Q: The target is a DUF4351 domain-containing protein from Gammaproteobacteria, possibly just one domain of it: MGYMAIYKRESFAKGIEQGIERGIEQGIERGIDKGRAATLRKQLQLKFRDLNADVLARLDNASETELELWTERILFADSVEAVFEG

The starting design is a 71-residue minibinder: MARVVARALRIYAQQIRNLEAILKRPDRTEEDRREARRLLRKAGRNHMRFAELYLAVEELRRRREGGGASQ

This is the structural model for those sequences.
Amino acid sequence: MGYMAIYKRESFAKGIEQGIERGIEQGIERGIDKGRAATLRKQLQLKFRDLNADVLARLDNASETELELWTERILFADSVEAVFEG
Amino acid sequence: MARVVARALRIYAQQIRNLEAILKRPDRTEEDRREARRLLRKAGRNHMRFAELYLAVEELRRRREGGGASQ
Repeated sequence: MGYMAIYKRESFAKGIEQGIERGIEQGIERGIDKGRAATLRKQLQLKFRDLNADVLARLDNASETELELWTERILFADSVEAVFEG
Repeated sequence: MARVVARALRIYAQQIRNLEAILKRPDRTEEDRREARRLLRKAGRNHMRFAELYLAVEELRRRREGGGASQ
């Protein structure tokens, strides 16, 4: 095993480590995004009960920013409309 | 990695706060309370998993980065 072969093996291992780390991050982000809308819907139903079709559609089409904002608002909101209003 | 894990922690912490507030409301049925407790246990387990992951990621970061002094 020559000097250059050792050097290439170390570079290859580092590349694999970085790729695995990136894949884990993407997996976490995908898992959070997929579950967040469903969880918010359940929390809205528990607090406000009746969610009409328009509310459900908004949740299905919501951005990450909207979902995070609306989740923060549930705590103090008195209605579903108050959660969605800026 | 640390940024993504920290975001997950914030999300689950907020879910926990929301569910705890729901459980404190006097006008919830027992069915509602059971469902809220179920969701609370799930969010709590997820929060704990990501808290452990955050600590592990921060330890690795300190070993590898931090301008040499924290490695």

How does it sit on the target?

A: It uses two helices joined by a loop. On the first helix, I11 lies against target I32 and R36, N18 hydrogen-bonds to target Q43, and I22 meets target L46 and K47. In the loop, R28 hydrogen-bonds to the backbone of those last two residues. On the second helix, F50 rests on target I28, while D32 and R64 form salt bridges with target R49 and E17, respectively. Every structure and binding outcome here is computed, not measured.

Q: With that as the template, what does I22Y do?

A: The design is predicted to bind worse. I22 fits against target L46 and K47, whereas the tyrosine version cannot be placed reliably. The ring may be too bulky for that spot.

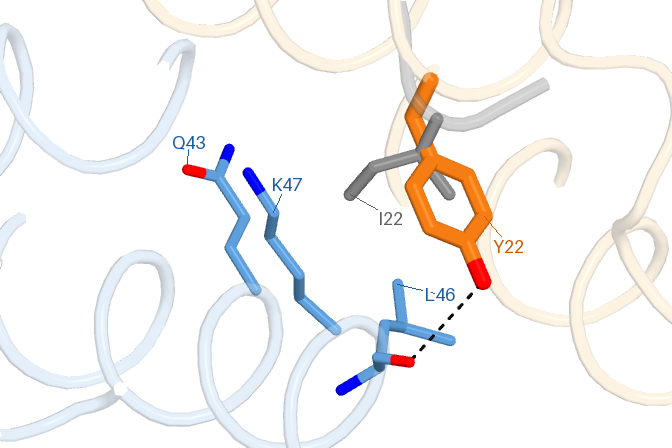
I22Y near target Q43, L46 and K47, with the old side chain gray, the new one orange and target residues blue. Only one of the repeated predictions is pictured each time, with dashes for its possible hydrogen bonds; some don't hold up in repeat predictions, and the text doesn't count them.

Q: What about M1S/I11T/N18F?

A: The modelled interaction gets stronger, and this becomes the template. S1 gives up methionine's contacts with target E21, I24 and E25. T11 leaves target I32 but gains a hydrogen bond to target R36. F18 trades hydrogen bonds to target Q43 and the T71 backbone for broader packing across target Q43, K47, I74 and L75. A ring plausibly suits that largely nonpolar patch, though this design cannot separate the three substitutions.

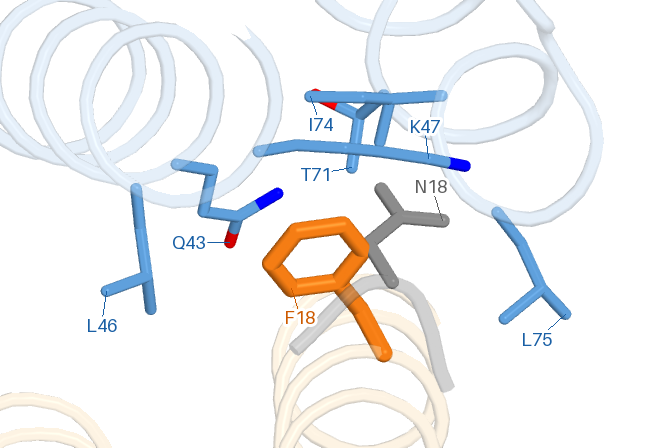
N18F among target Q43, K47, I74 and L75.

Q: And E59A, on the second helix?

A: The score is essentially unchanged, so the template stays. Neither glutamate nor alanine keeps a contact with the target here, and F50 slips away from target I32 at no apparent cost.

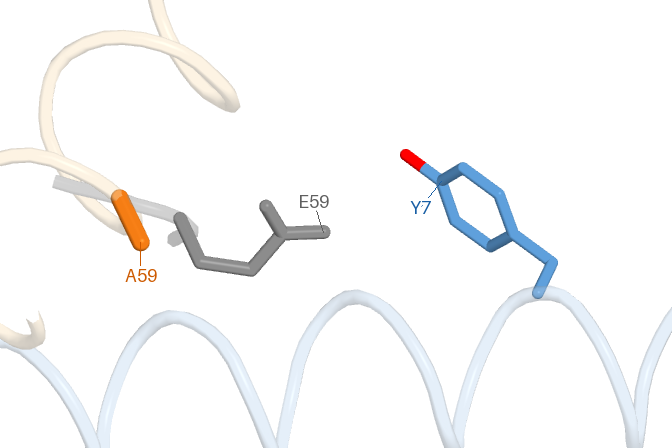
E59A with target Y7.

Q: How does V5I/T11I/F18N fare?

A: It is inferior by the score and is dropped. Position 5 has no lasting contact either way, I11 loses the hydrogen bond to target R36, and N18 recovers its hydrogen bonds at the expense of the ring's packing. Either reversal could be responsible.

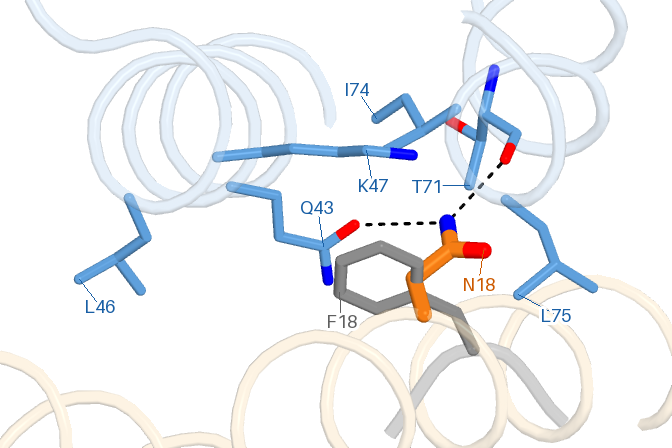
F18N beside target Q43, T71 and I74.

Q: What happens with F18N alone?

A: Predicted binding is worse. With the ring gone from target Q43, K47, I74 and L75, no dependable bound arrangement emerges. This isolates position 18 and supports phenylalanine over asparagine.

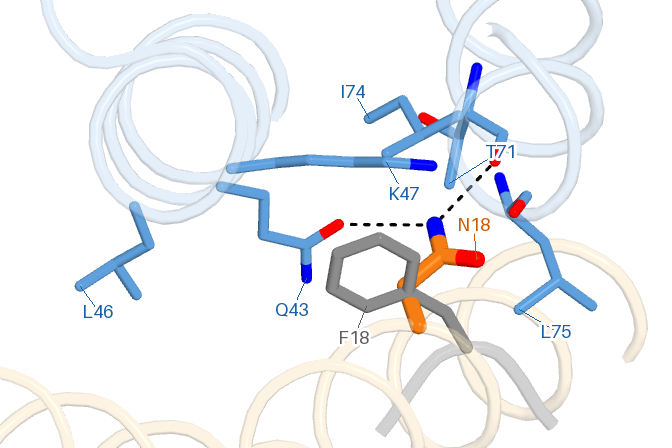
F18N facing target Q43, K47, I74 and L75.

Q: What does M48R do on the second helix?

A: The design is predicted to bind far better and becomes the template. Neither side chain holds a contact with the target, so direct contacts do not explain the gain. Elsewhere, Q14 gains hydrogen bonds to target Q43 and the T71 backbone, and F18 reaches target L46. T11 loses its hydrogen bond to target R36, and E35 leaves target L46. The effect is presumably indirect.

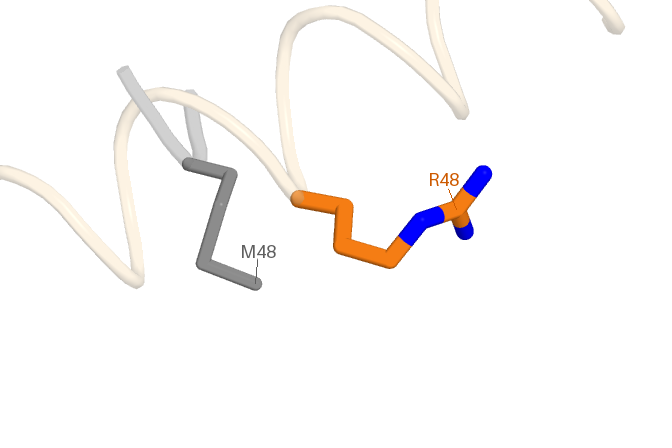
M48R, with no target residue near enough to draw.

Q: How about F18I?

A: The modelled interaction gets much weaker. F18 lies against target Q43, L46, K47 and I74, while isoleucine leaves the binder's placement uncertain. Being hydrophobic is apparently not enough, perhaps because a short, branched side chain cannot cover the same surface.

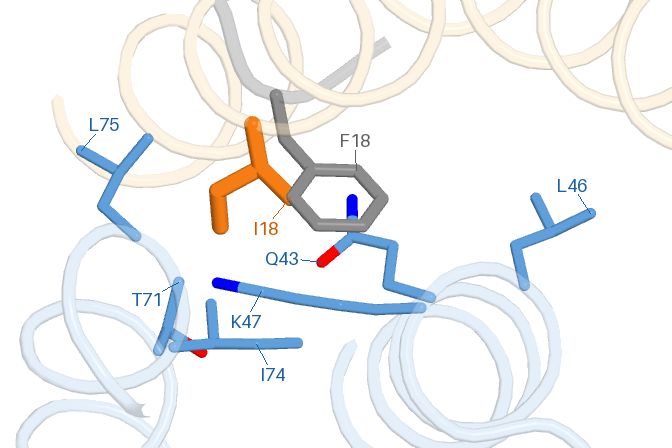
F18I among target Q43, L46, K47 and I74.

Q: What comes of T11V/L53F/R64A?

A: Predicted binding is about the same, and none of the three is kept. V11, like T11, only grazes target I32 and R36. F53 extends leucine's contact with target I24 to target I28, while A64 loses the salt bridge to target E17. These effects may cancel, or each may be small.

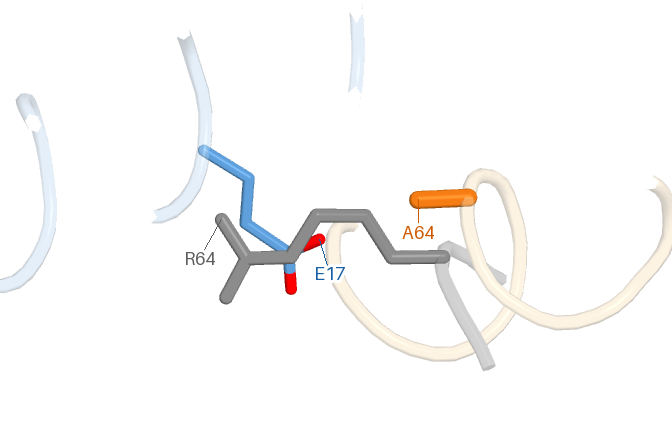
R64A near target E17, with the old binder laid onto the new pose.

Q: And Q71H, at the binder's end?

A: It scores level with the template, which stays. Glutamine only brushes target E10, and histidine finds no regular partner. I22 also loses contact with target L46, without an evident penalty.

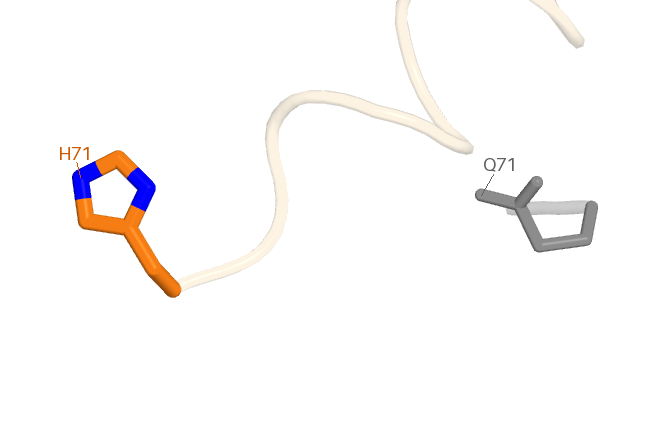
Q71H, with the old binder overlaid on the new pose and no target residue in range.

Q: What does R64N change?

A: The modelled interaction is about as strong as before, and the substitution is not adopted. Asparagine loses the salt bridge and scarcely reaches target E17. Meanwhile E35 regains target L46 and R17 leaves target L75. As with R64A, the bridge seems dispensable.

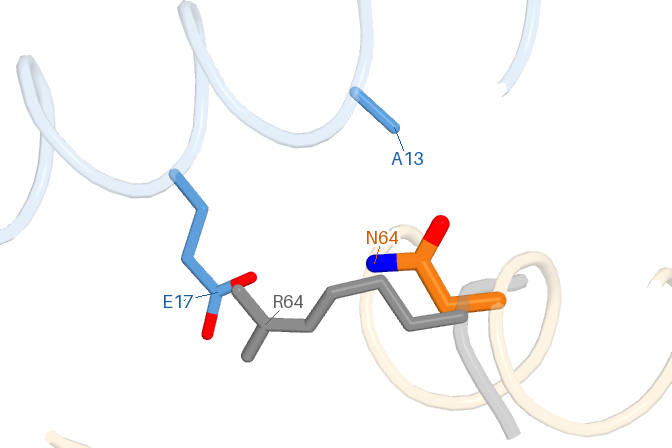
R64N near target A13 and E17, with the old binder superimposed on the new pose.

Q: What about D32V?

A: The score hardly moves, so D32 remains. Aspartate touches target L46 and pairs with target R49, whereas valine only skims that leucine. V4 gains target E29, and E35 replaces I22 against target L46. This salt bridge also appears to add little, as is common for charge pairs exposed to water.

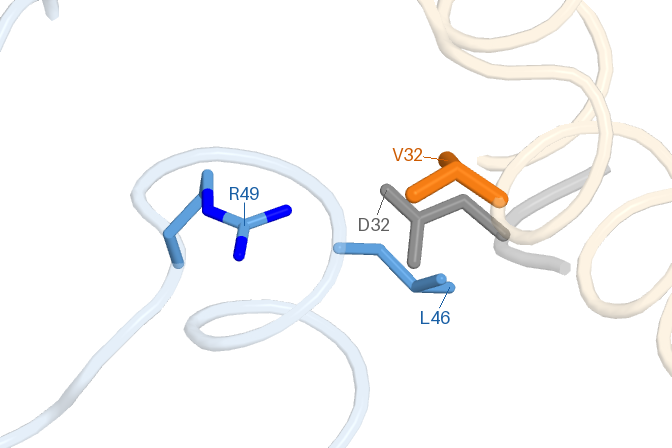
D32V beside target L46 and R49.

Q: How does F18N/R28P/F50Y compare?

A: It is far inferior by the score. In the template, F18 covers its patch, R28 bonds to the backbone of target L46 and K47, and F50 meets target I28. The new design has no trustworthy placement to compare. F18N has already hurt on its own, but each substitution's share is unknown.

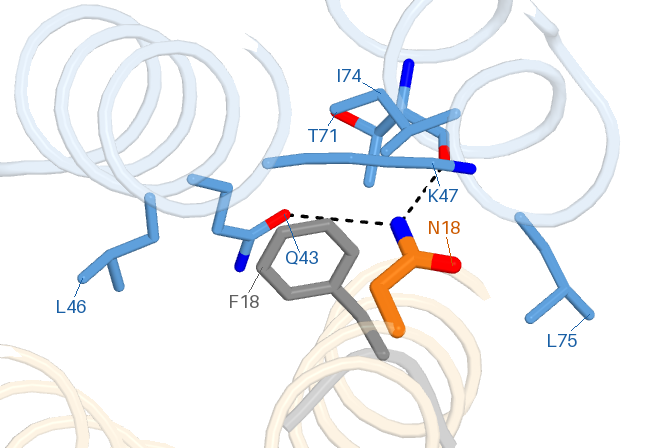
F18N with target Q43, L46, K47 and I74.

Q: And R28L/R38M/Q71K?

A: This design is predicted to bind much worse. None of the new side chains settles on the target. L28 loses arginine's hydrogen bonds to the target backbone, M38 removes a positive charge near target K42, and K71 loses a faint touch on target E10. The I22 contact with target L46 and the R64 bridge also disappear. The lost hydrogen bonds are a plausible cause, though not isolated.

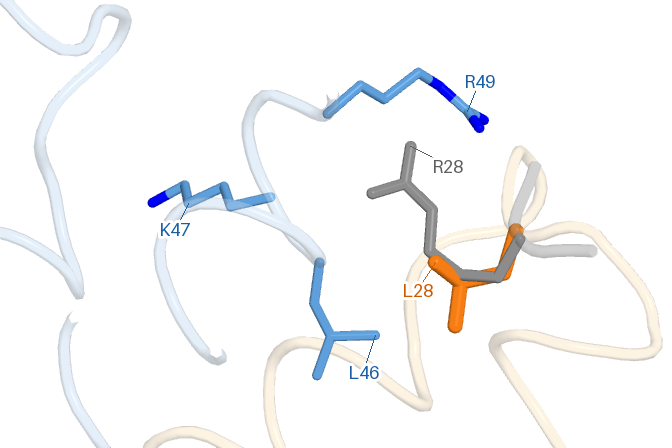
R28L next to target L46, K47 and R49.

Q: What does R28F do by itself?

A: The modelled interaction becomes far weaker, and the binder finds no convincing position. A phenyl ring cannot donate the hydrogen bonds that arginine gives to the backbone of target L46 and K47. Those bonds seem to outweigh any repulsion between R28 and nearby target R49.

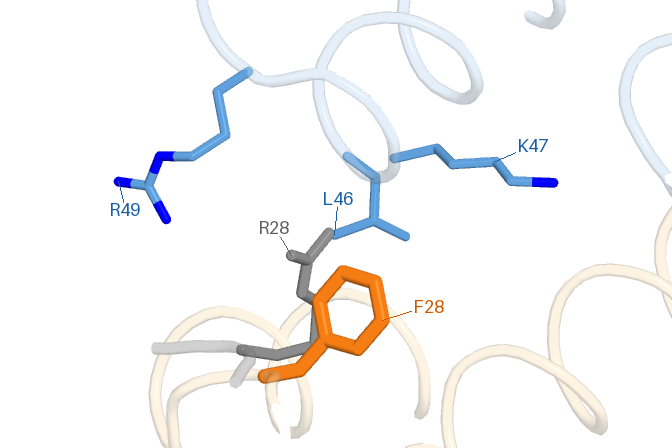
R28F next to target L46, K47 and R49.

Q: How does F18N fare now that the template carries R48?

A: Predicted binding is far worse. N18 hydrogen-bonds to target Q43 and the T71 backbone and still touches target I74, but the ring's contacts with target L46 and K47 are gone. Q14 loses its own bonds to target Q43 and T71, and R7 loses a salt bridge to target D33. Asparagine may simply take over partners that Q14 already serves, while covering less surface.

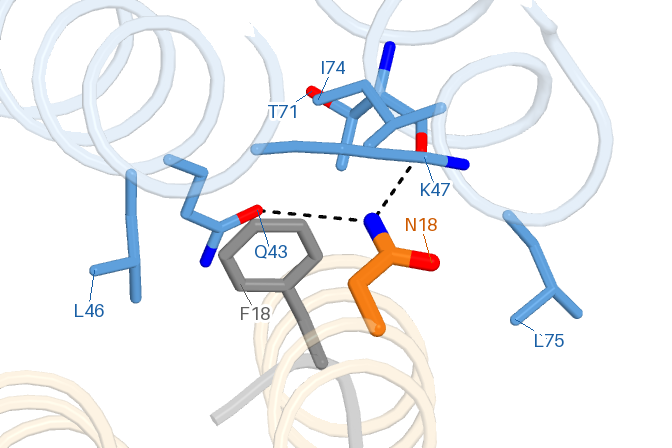
F18N among target Q43, L46, K47, T71 and I74.

Q: What about F18L?

A: It is much inferior by the score, so F18 stays. Its packing around target L46 and I74 gives way to an unresolved binding mode. Leucine branches differently from isoleucine yet also falls short, which suggests that the ring's size and flat shape matter.

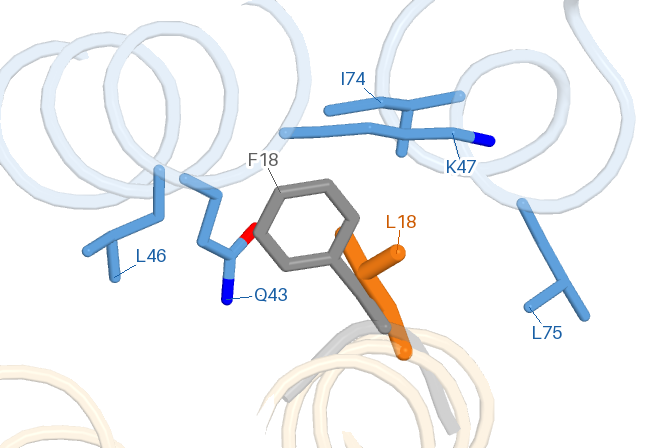
F18L facing target Q43, L46, K47, I74 and L75.

Q: And Q14Y, one helical turn from F18?

A: The design is predicted to bind better and becomes the template. Glutamine's hydrogen bonds to target Q43 and the T71 backbone give way to a ring lying against target E72 and L75. The binder shifts, so that R10 forms a salt bridge with target E72 and T11 meets target T71. R7 leaves both its partner, target D33, and the like charge of target R36, while Q15 leaves target T39. The gain may come from the ring, the new seating or both.

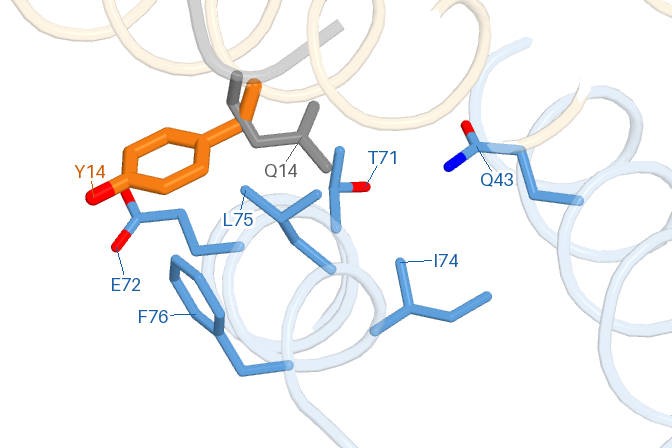
Q14Y near target Q43, T71, E72 and L75.

Q: Which design is best overall?

A: The one carrying M1S/I11T/Q14Y/N18F/M48R, which has a confidently modelled interface and is predicted to bind far better than the start: SARVVARALRTYAYQIRFLEAILKRPDRTEEDRREARRLLRKAGRNHRRFAELYLAVEELRRRREGGGASQ

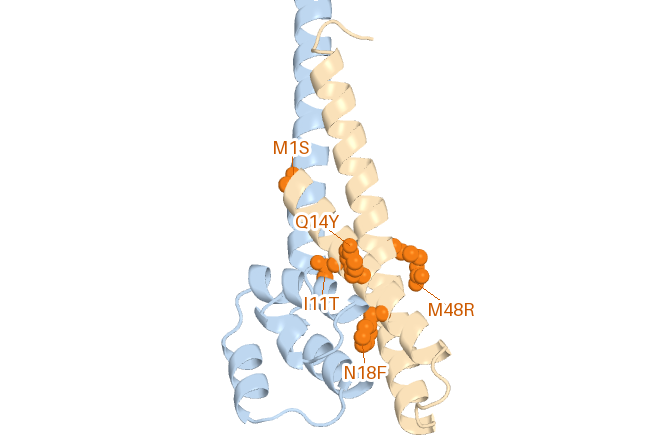
The whole final complex, with the target pale blue, the binder pale orange and side chains that differ from the start as orange spheres.

Q: So what does this target want from a binder?

A: The predictions favor aromatic rings on the binder's first helix, with phenylalanine at 18 against target Q43, K47, I74 and L75, and tyrosine at 14 against target E72 and L75. They favor arginine at 28, bonding to the target backbone at L46, and arginine at 48, for reasons the contacts leave open. The binder's hydrophobic F50, L53, V57 and L60 line the target helix around I24 and I28, though none is tested alone.

Binder positions 32, 59, 64 and 71 tolerate the substitutions tried, even when a salt bridge is lost. The predictions argue against tyrosine in place of isoleucine at 22, a nonpolar side chain at 28, and a smaller side chain at 18, whether polar or aliphatic.